Side-chain replacements in a minibinder for an AtuA-like protein

The target is a bacterial AtuA-like ferredoxin-fold domain-containing protein, possibly just one domain of it. Its site is a face of beta strands bordered by short helical stretches, and the binder is a 66-residue protein with three helices. Every structure and binding outcome here is computed, not measured.

Target sequence: MKIKLGSIASSRSGDKGKNTNVGVIFNSQEAYDWSKKYLSSLMVKEYFSDFVKGDVLRYELDNLLSLNFILEDSLGGGGSDSLLNDAQGKTYGQAILLMEIDFPNKLKEYINE

Starting binder: QSEKEEFEKFIKYLRKVPFDKEMREALRDVFFAELEKDDDDDDDPDYLERIAKSLMRAVIKYLAEQ

Predicted complex (target, then binder):
Amino acid sequence: MKIKLGSIASSRSGDKGKNTNVGVIFNSQEAYDWSKKYLSSLMVKEYFSDFVKGDVLRYELDNLLSLNFILEDSLGGGGSDSLLNDAQGKTYGQAILLMEIDFPNKLKEYINE
Amino acid sequence: QSEKEEFEKFIKYLRKVPFDKEMREALRDVFFAELEKDDDDDDDPDYLERIAKSLMRAVIKYLAEQ
């Protein structure tokens, strides 16, 4: 079933130099287990392809039910930068939650919207 | 590069620590708080190292309070 990532996770992000660090915390063990199999660096890179010029790295924090993404060379690629230039790094965490994912119907009880 | 390798070693260590639900939530708060720290002029390496240090400190604090 097609859902938004934000239905199974929360996120924060911030910029460091040219890079952005996006942390994604999942609301259940089952959603986290799904994410390890299917929420790949490639999927995230493609979702942000207009803004991220470098690689996307993914780290698995199993005991936190969380993924940590590094979006390399991701600052300076997006939009107007008046009020939101520093917030551009923080915007990635908001934007990743809007990514559409194909989530198993058998796990529908872990969807939180 | 070695920053990435050290972070992977930290992840392996963290998997060995027994977590209860309260500890998990506390460390997730530390993780998110560290992510929200912006330091654009920091030539100090190791955004990943800073996250790992903060999480390790939280692990030690939590275990000591048992």

Each design is made from, and compared with, the best one so far, called the template. Replaced residues always belong to the binder, and the partners they touch belong to the target.

Is there any binding benefit from leucine 35 to isoleucine with tyrosine 47 to phenylalanine? Yes, a predicted benefit. In helix 2, Ile35 keeps the target's Arg12 and Asn21, trades Gly23 for Ser13, and gains a hydrogen bond from its backbone to Lys16. In helix 3, Phe47 keeps Lys16 and Asn21 and adds Ile70, a nonpolar partner that may suit a ring without a hydroxyl. Either could be responsible, and both enter the template.

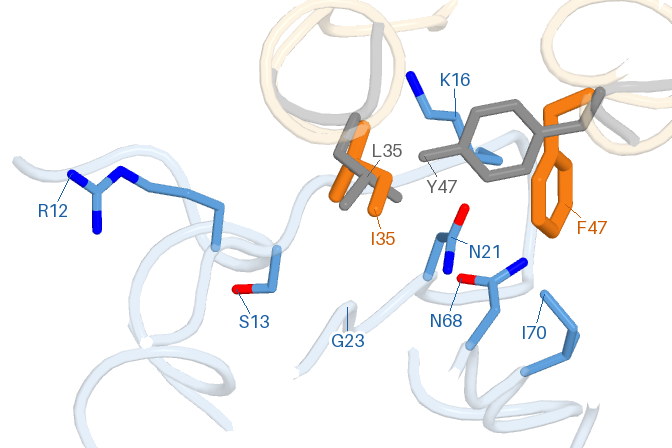
Leucine 35 to isoleucine and tyrosine 47 to phenylalanine near the target's Arg12, Lys16 and Ile70, with old side chains gray, new ones orange and target residues blue. The close-ups each come from a single predicted structure, whose polar contacts are dashed; a bond that most other predictions lack is treated as absent in the text.

Does leucine 14 to phenylalanine with arginine 24 to alanine enhance affinity? No, predicted affinity is comparable, so the template stays. Phe14, in helix 1, adds packing against Leu61 and Leu64, but little Ala24 hardly reaches Asn63 and Leu64. The binder's Ile11, Arg15 and Leu27 also lose packing, so gains and losses may cancel.

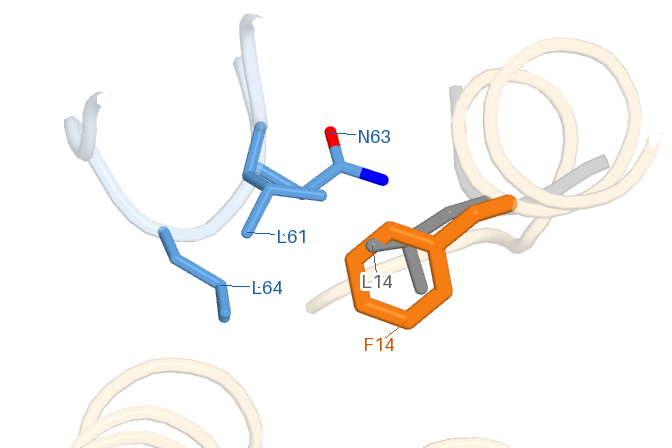
Leucine 14 to phenylalanine beside the target's Leu61, Asn63 and Leu64.

Do leucine 14 to threonine and arginine 50 to leucine make a stronger binder? No, it is predicted to be far weaker, with no reliable docked structure. Leu14 bonds to Asn63 through its backbone, and small, polar threonine may support that spot poorly. Removing Arg50's positive charge near Lys16 does not rescue the pair.

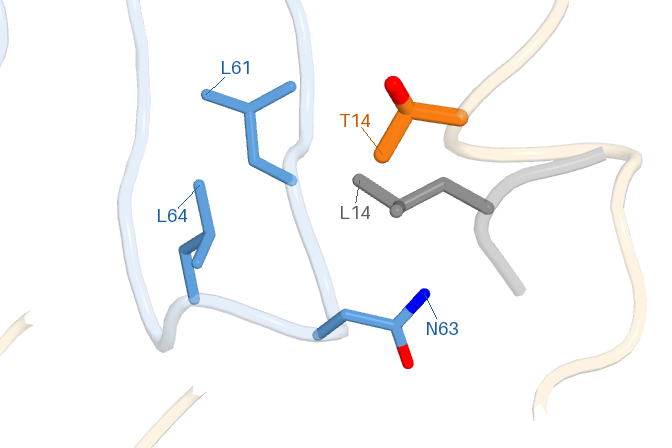
Leucine 14 to threonine beside the target's Leu61, Asn63 and Leu64.

How does phenylalanine 7 to histidine with aspartate 38 to asparagine compare with the template? It probably underperforms badly, and its placement is uncertain. Loop residue Asp38 only grazes the target, whereas Phe7 in helix 1 rests on Tyr59, making the more polar ring the likelier cause.

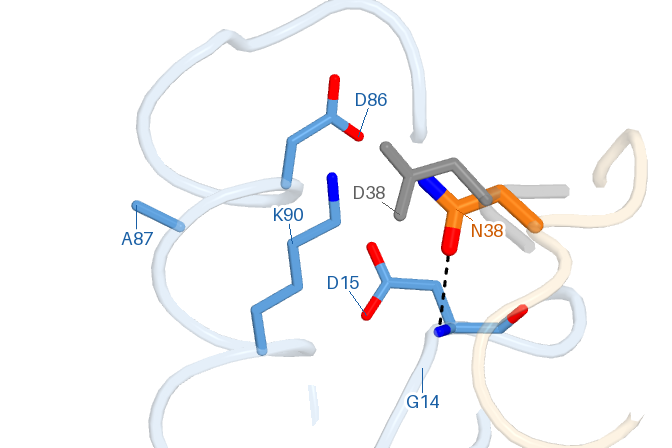
Aspartate 38 to asparagine near the target's Asp15, Asp86 and Lys90.

Is anything gained from phenylalanine 7 to leucine, arginine 24 to isoleucine and arginine 28 to lysine? No, they are a large predicted liability, leaving no dependable complex. In the template, Phe7 meets Tyr59, Arg24 lies against Asn63 and Leu64, and Arg28 hydrogen-bonds to the backbone of Phe26 and Leu64. Lysine keeps the charge but may not span both bonds.

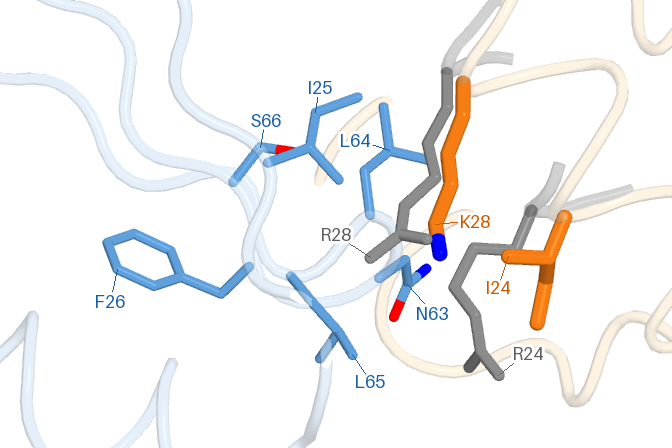
Arginine 28 to lysine and arginine 24 to isoleucine near the target's Phe26, Asn63 and Leu64.

Is affinity enhanced by glutamate 8 to glycine, arginine 24 to tyrosine and phenylalanine 32 to tyrosine? No, computed affinity is greatly diminished, and the binding geometry is unresolved. Phe32 lies over Ser10, Ser11, Arg12, Gly23 and Ile25, where a hydroxyl may not fit. Glycine also removes the side chain touching Tyr59 and may loosen helix 1, while Tyr24 brings bulk toward Leu64.

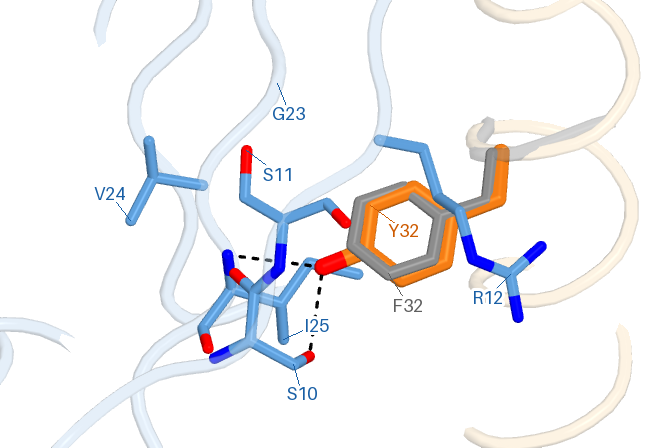
Phenylalanine 32 to tyrosine over the target's Arg12, Gly23 and Ile25.

Is the design with lysine 4 to glycine, phenylalanine 19 to tyrosine and isoleucine 51 to valine a stronger binder? No, it is modelled as much weaker. Gly4 forfeits packing on Leu57 and a salt bridge to Glu72, Tyr19 keeps Asn63 but loses Leu64, and Val51 loses already faint contacts. The binder's Val17 no longer bonds to Asn63, and its Ile35 leaves Arg12, suggesting a widespread loosening.

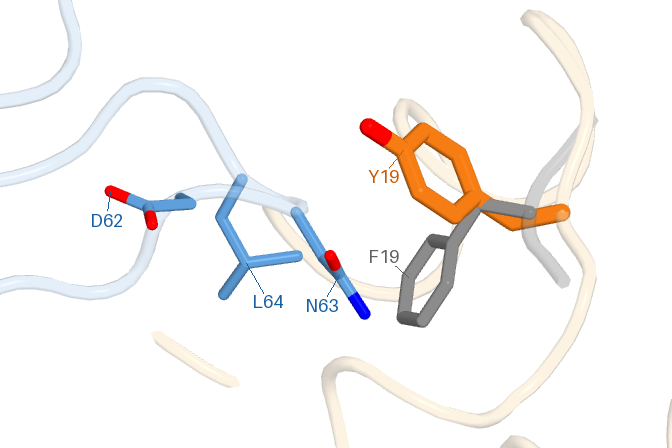
Phenylalanine 19 to tyrosine near the target's Asp62, Asn63 and Leu64.

How does the binder fare with phenylalanine 7 to glutamate and glutamate 36 to leucine? It probably falls far below the template, with no trustworthy fit. A charge replaces the ring against Tyr59, and position 36 can no longer form its salt bridge to Arg12. This design cannot separate the two effects.

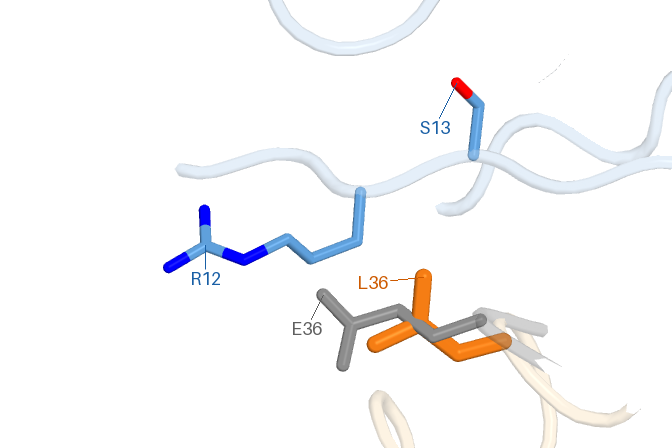
Glutamate 36 to leucine beside the target's Arg12 and Ser13.

Does binding benefit from leucine 14 to methionine, phenylalanine 31 to histidine and phenylalanine 32 to valine? No, the predicted cost is large, and no convincing arrangement emerges. The template's two rings cover the strands around Gly23 and Ile25, with Phe31 also reaching Leu61, Leu64, Ser66 and Asn68. Glycine leaves room that polar histidine and short valine probably fill poorly. Met14's share is unknown.

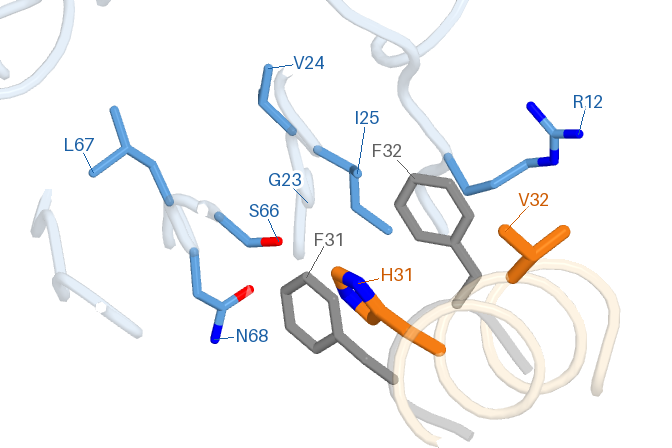
Phenylalanine 31 to histidine and phenylalanine 32 to valine, laid onto the template's pose, near the target's Arg12, Gly23, Ile25 and Asn68.

Do glutamate 3 to aspartate, lysine 21 to aspartate and glutamate 36 to valine enhance affinity? Yes, predicted affinity is enhanced, and all three join the template. Binder positions 3 and 21 have no steady partner before or after, and Val36 still packs against Arg12 without the salt bridge. The contacts do not explain the gain, but that bridge seems dispensable, which points to Phe7 in the earlier Glu7 and Leu36 design.

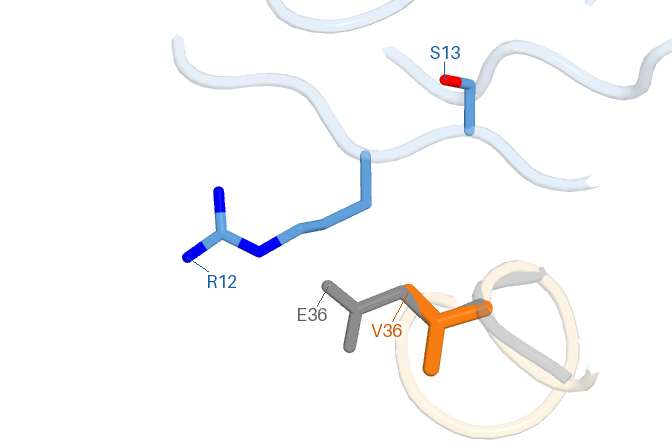
Glutamate 36 to valine beside the target's Arg12 and Ser13.

Do valine 17 to threonine and isoleucine 35 to glutamate strengthen binding? No, expected binding is far weaker, and the docking is unreliable. Val17 bonds to Asn63 through its backbone, which threonine could also do. Ile35 nestles against Arg12, Ser13 and Asn21, where burying a charge may be costly despite the nearby arginine.

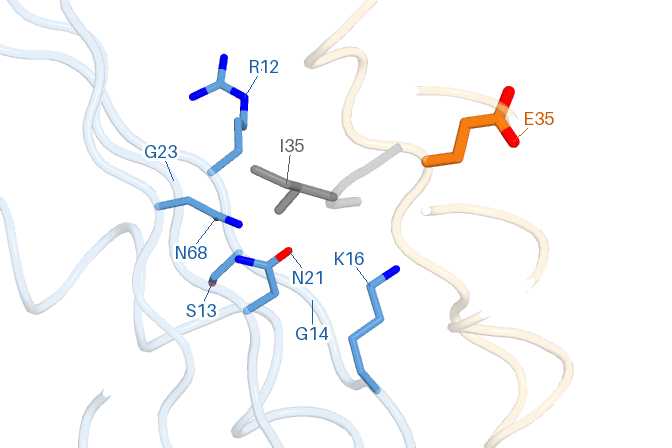
Isoleucine 35 to glutamate, laid onto the template's pose, among the target's Arg12, Ser13, Lys16 and Asn21.

Where do lysine 4 to leucine and arginine 15 to glutamate leave the design? Probably far behind the template, without a well-defined complex. Helix 1 gives up the charges that pair Lys4 with Glu72 and Arg15 with Glu60 and Asp62. Glu15 would likely repel that acidic edge.

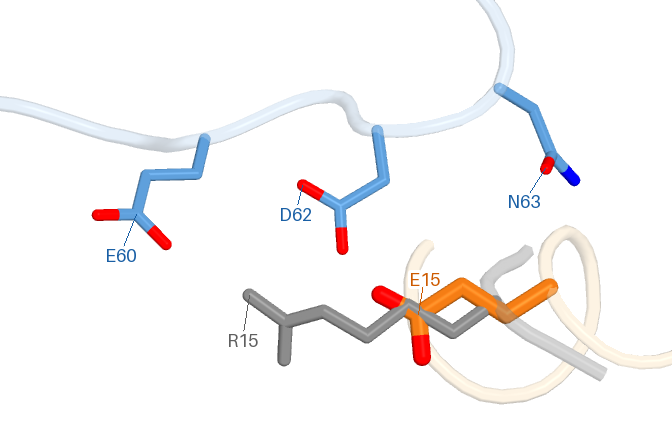
Arginine 15 to glutamate facing the target's Glu60, Asp62 and Asn63.

Is there a benefit from arginine 28 to methionine with leucine 48 to tyrosine? None, the pair is a major predicted liability with no secure placement. Methionine might mimic Arg28's packing on Ile25 and Leu64, but not its hydrogen bonds to the target's backbone. Tyrosine may crowd Tyr59, where Leu48 rests.

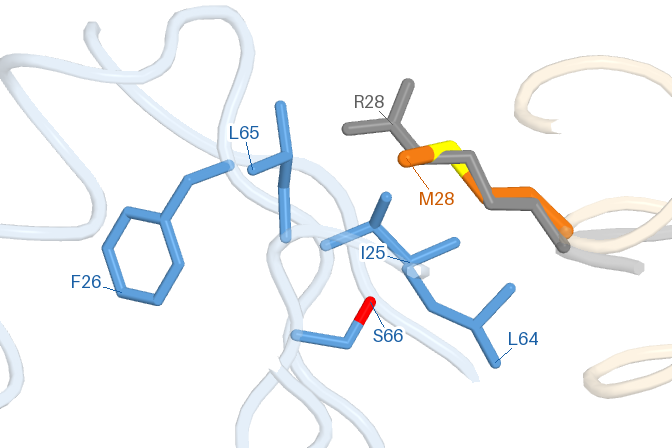
Arginine 28 to methionine near the target's Ile25, Phe26 and Leu64.

Does phenylalanine 7 to methionine with phenylalanine 32 to valine raise affinity? No, modelled affinity drops steeply, and the binder's position becomes doubtful. Both new residues are hydrophobic, so the flat shape or size of a ring may matter against Tyr59, the Gly23 patch, or both.

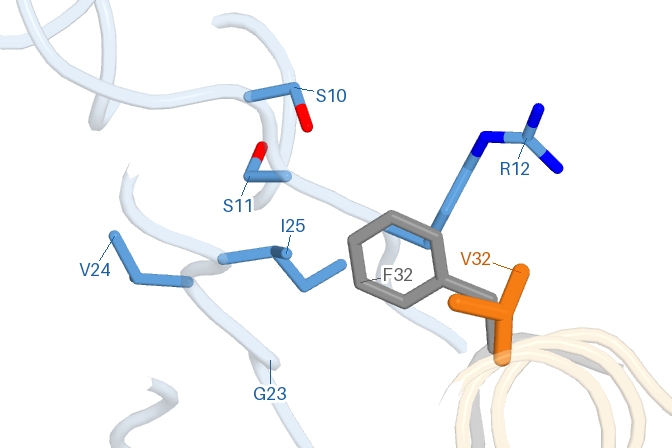
Phenylalanine 32 to valine over the target's Arg12, Gly23 and Ile25.

Do aspartate 40 to glutamate, leucine 48 to arginine and leucine 55 to valine give a stronger binder? No, a much weaker one is predicted, with no credible bound structure. Asp40 has no steady partner and Leu55 only brushes Leu64, so the charge replacing Leu48 against Tyr59 is the main suspect, although Val55 could disturb the binder's own core.

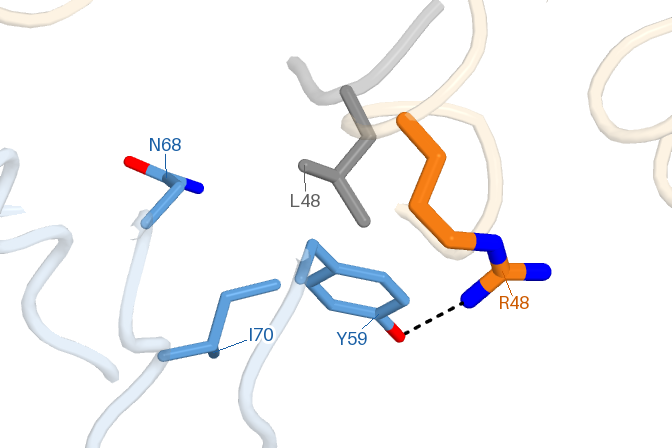
Leucine 48 to arginine near the target's Tyr59, Asn68 and Ile70.

How do phenylalanine 19 to isoleucine and aspartate 42 to glycine measure up? This design probably outperforms the template, and it takes over that role. Both replacements sit in loops: Ile19 keeps Asn63 but loses Leu64, and position 42 has no steady contact either way. The binder's Phe7 gains Leu61 and Asn68 and its Leu14 gains Leu61, while its Arg24 and Phe31 shed some packing. Helix 1 may be seated better.

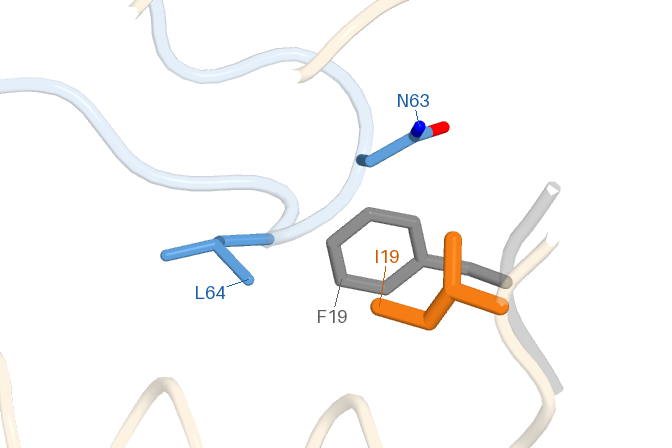
Phenylalanine 19 to isoleucine beside the target's Asn63 and Leu64.

Is binding helped by phenylalanine 7 to methionine, arginine 15 to lysine and leucine 48 to tyrosine? No, it is predicted to suffer greatly, and no firm geometry is found. Phe7 and Leu48 both meet Tyr59, with Leu48 also touching Ile70, so this patch is reshaped twice. Lysine could pair with Asp62 but may miss Arg15's bond to the Glu60 backbone.

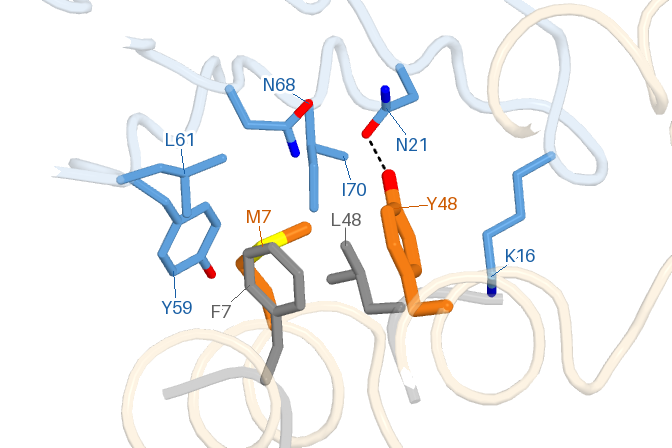
Leucine 48 to tyrosine and phenylalanine 7 to methionine around the target's Tyr59, Leu61 and Ile70.

Is affinity improved by arginine 15 to glutamate, leucine 27 to arginine and phenylalanine 47 to tyrosine? No, computed affinity is sharply reduced, and the complex is ill-defined. Glu15 would face Asp62, and Arg27 puts a charge where leucine meets Leu64. Both seem likelier causes than Tyr47, which the starting binder accommodates.

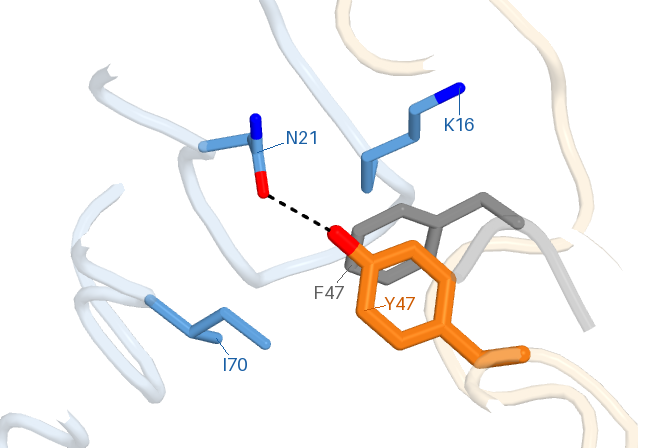
Phenylalanine 47 to tyrosine near the target's Lys16, Asn21 and Ile70.

Do lysine 4 to alanine, phenylalanine 7 to methionine and leucine 48 to tyrosine tighten binding? No, it is expected to be far weaker, again without a dependable fit. Alanine cannot bridge to Glu72. Met7 and Tyr48 now accompany a large loss with either Lys15 or Arg15 in the binder, casting suspicion on their shared patch at Tyr59.

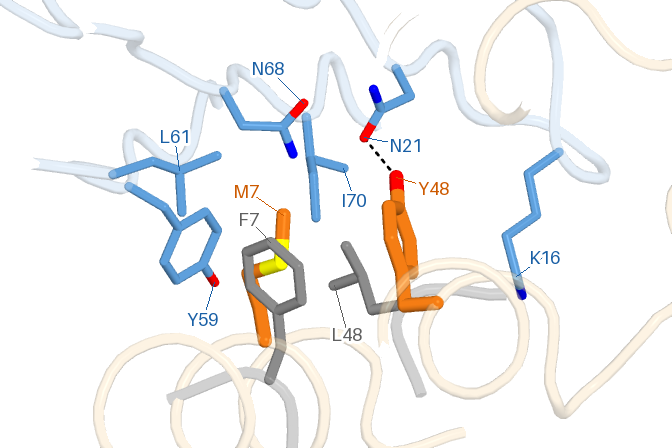
Leucine 48 to tyrosine and phenylalanine 7 to methionine beside the target's Tyr59, Asn68 and Ile70.

The best design carries Asp3, Ile19, Asp21, Ile35, Val36, Gly42 and Phe47. It has a confidently modelled interface and is predicted to bind far better than the start.

Final binder: QSDKEEFEKFIKYLRKVPIDDEMREALRDVFFAEIVKDDDDGDDPDFLERIAKSLMRAVIKYLAEQ

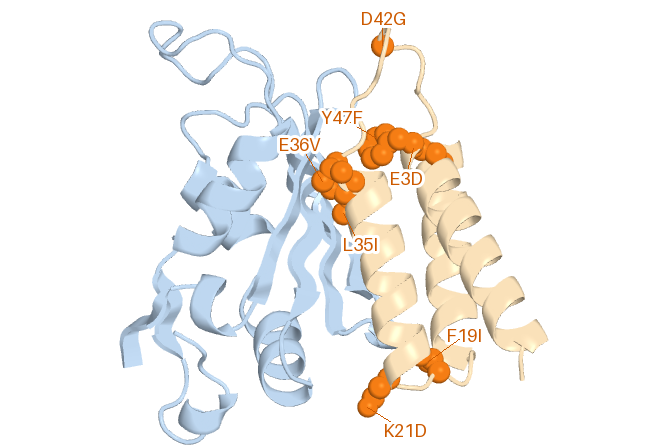
The final complex, with the target pale blue, the binder pale orange and side chains that differ from the start as orange spheres.

Because replacements always come in groups, the lessons for single positions are inferences. The predictions favor the binder's Phe31 and Phe32 over the target's Gly23 and Ile25, Phe7 and Leu48 against Tyr59, and Leu27 against Leu64. Toward the target's Arg12 and Lys16, they favor nonpolar Ile35, Val36 and Phe47. Around this packing, they favor the binder's Lys4 by Glu72, Arg15 by Glu60 and Asp62, and Arg28 reaching the target's backbone, with a large hydrophobic residue at position 14 and isoleucine at 19 beside Asn63. They disfavor replacing the rings at 7, 31 and 32, putting charges into the nonpolar contacts, enlarging Leu48, or turning an acid toward the target's acidic edge.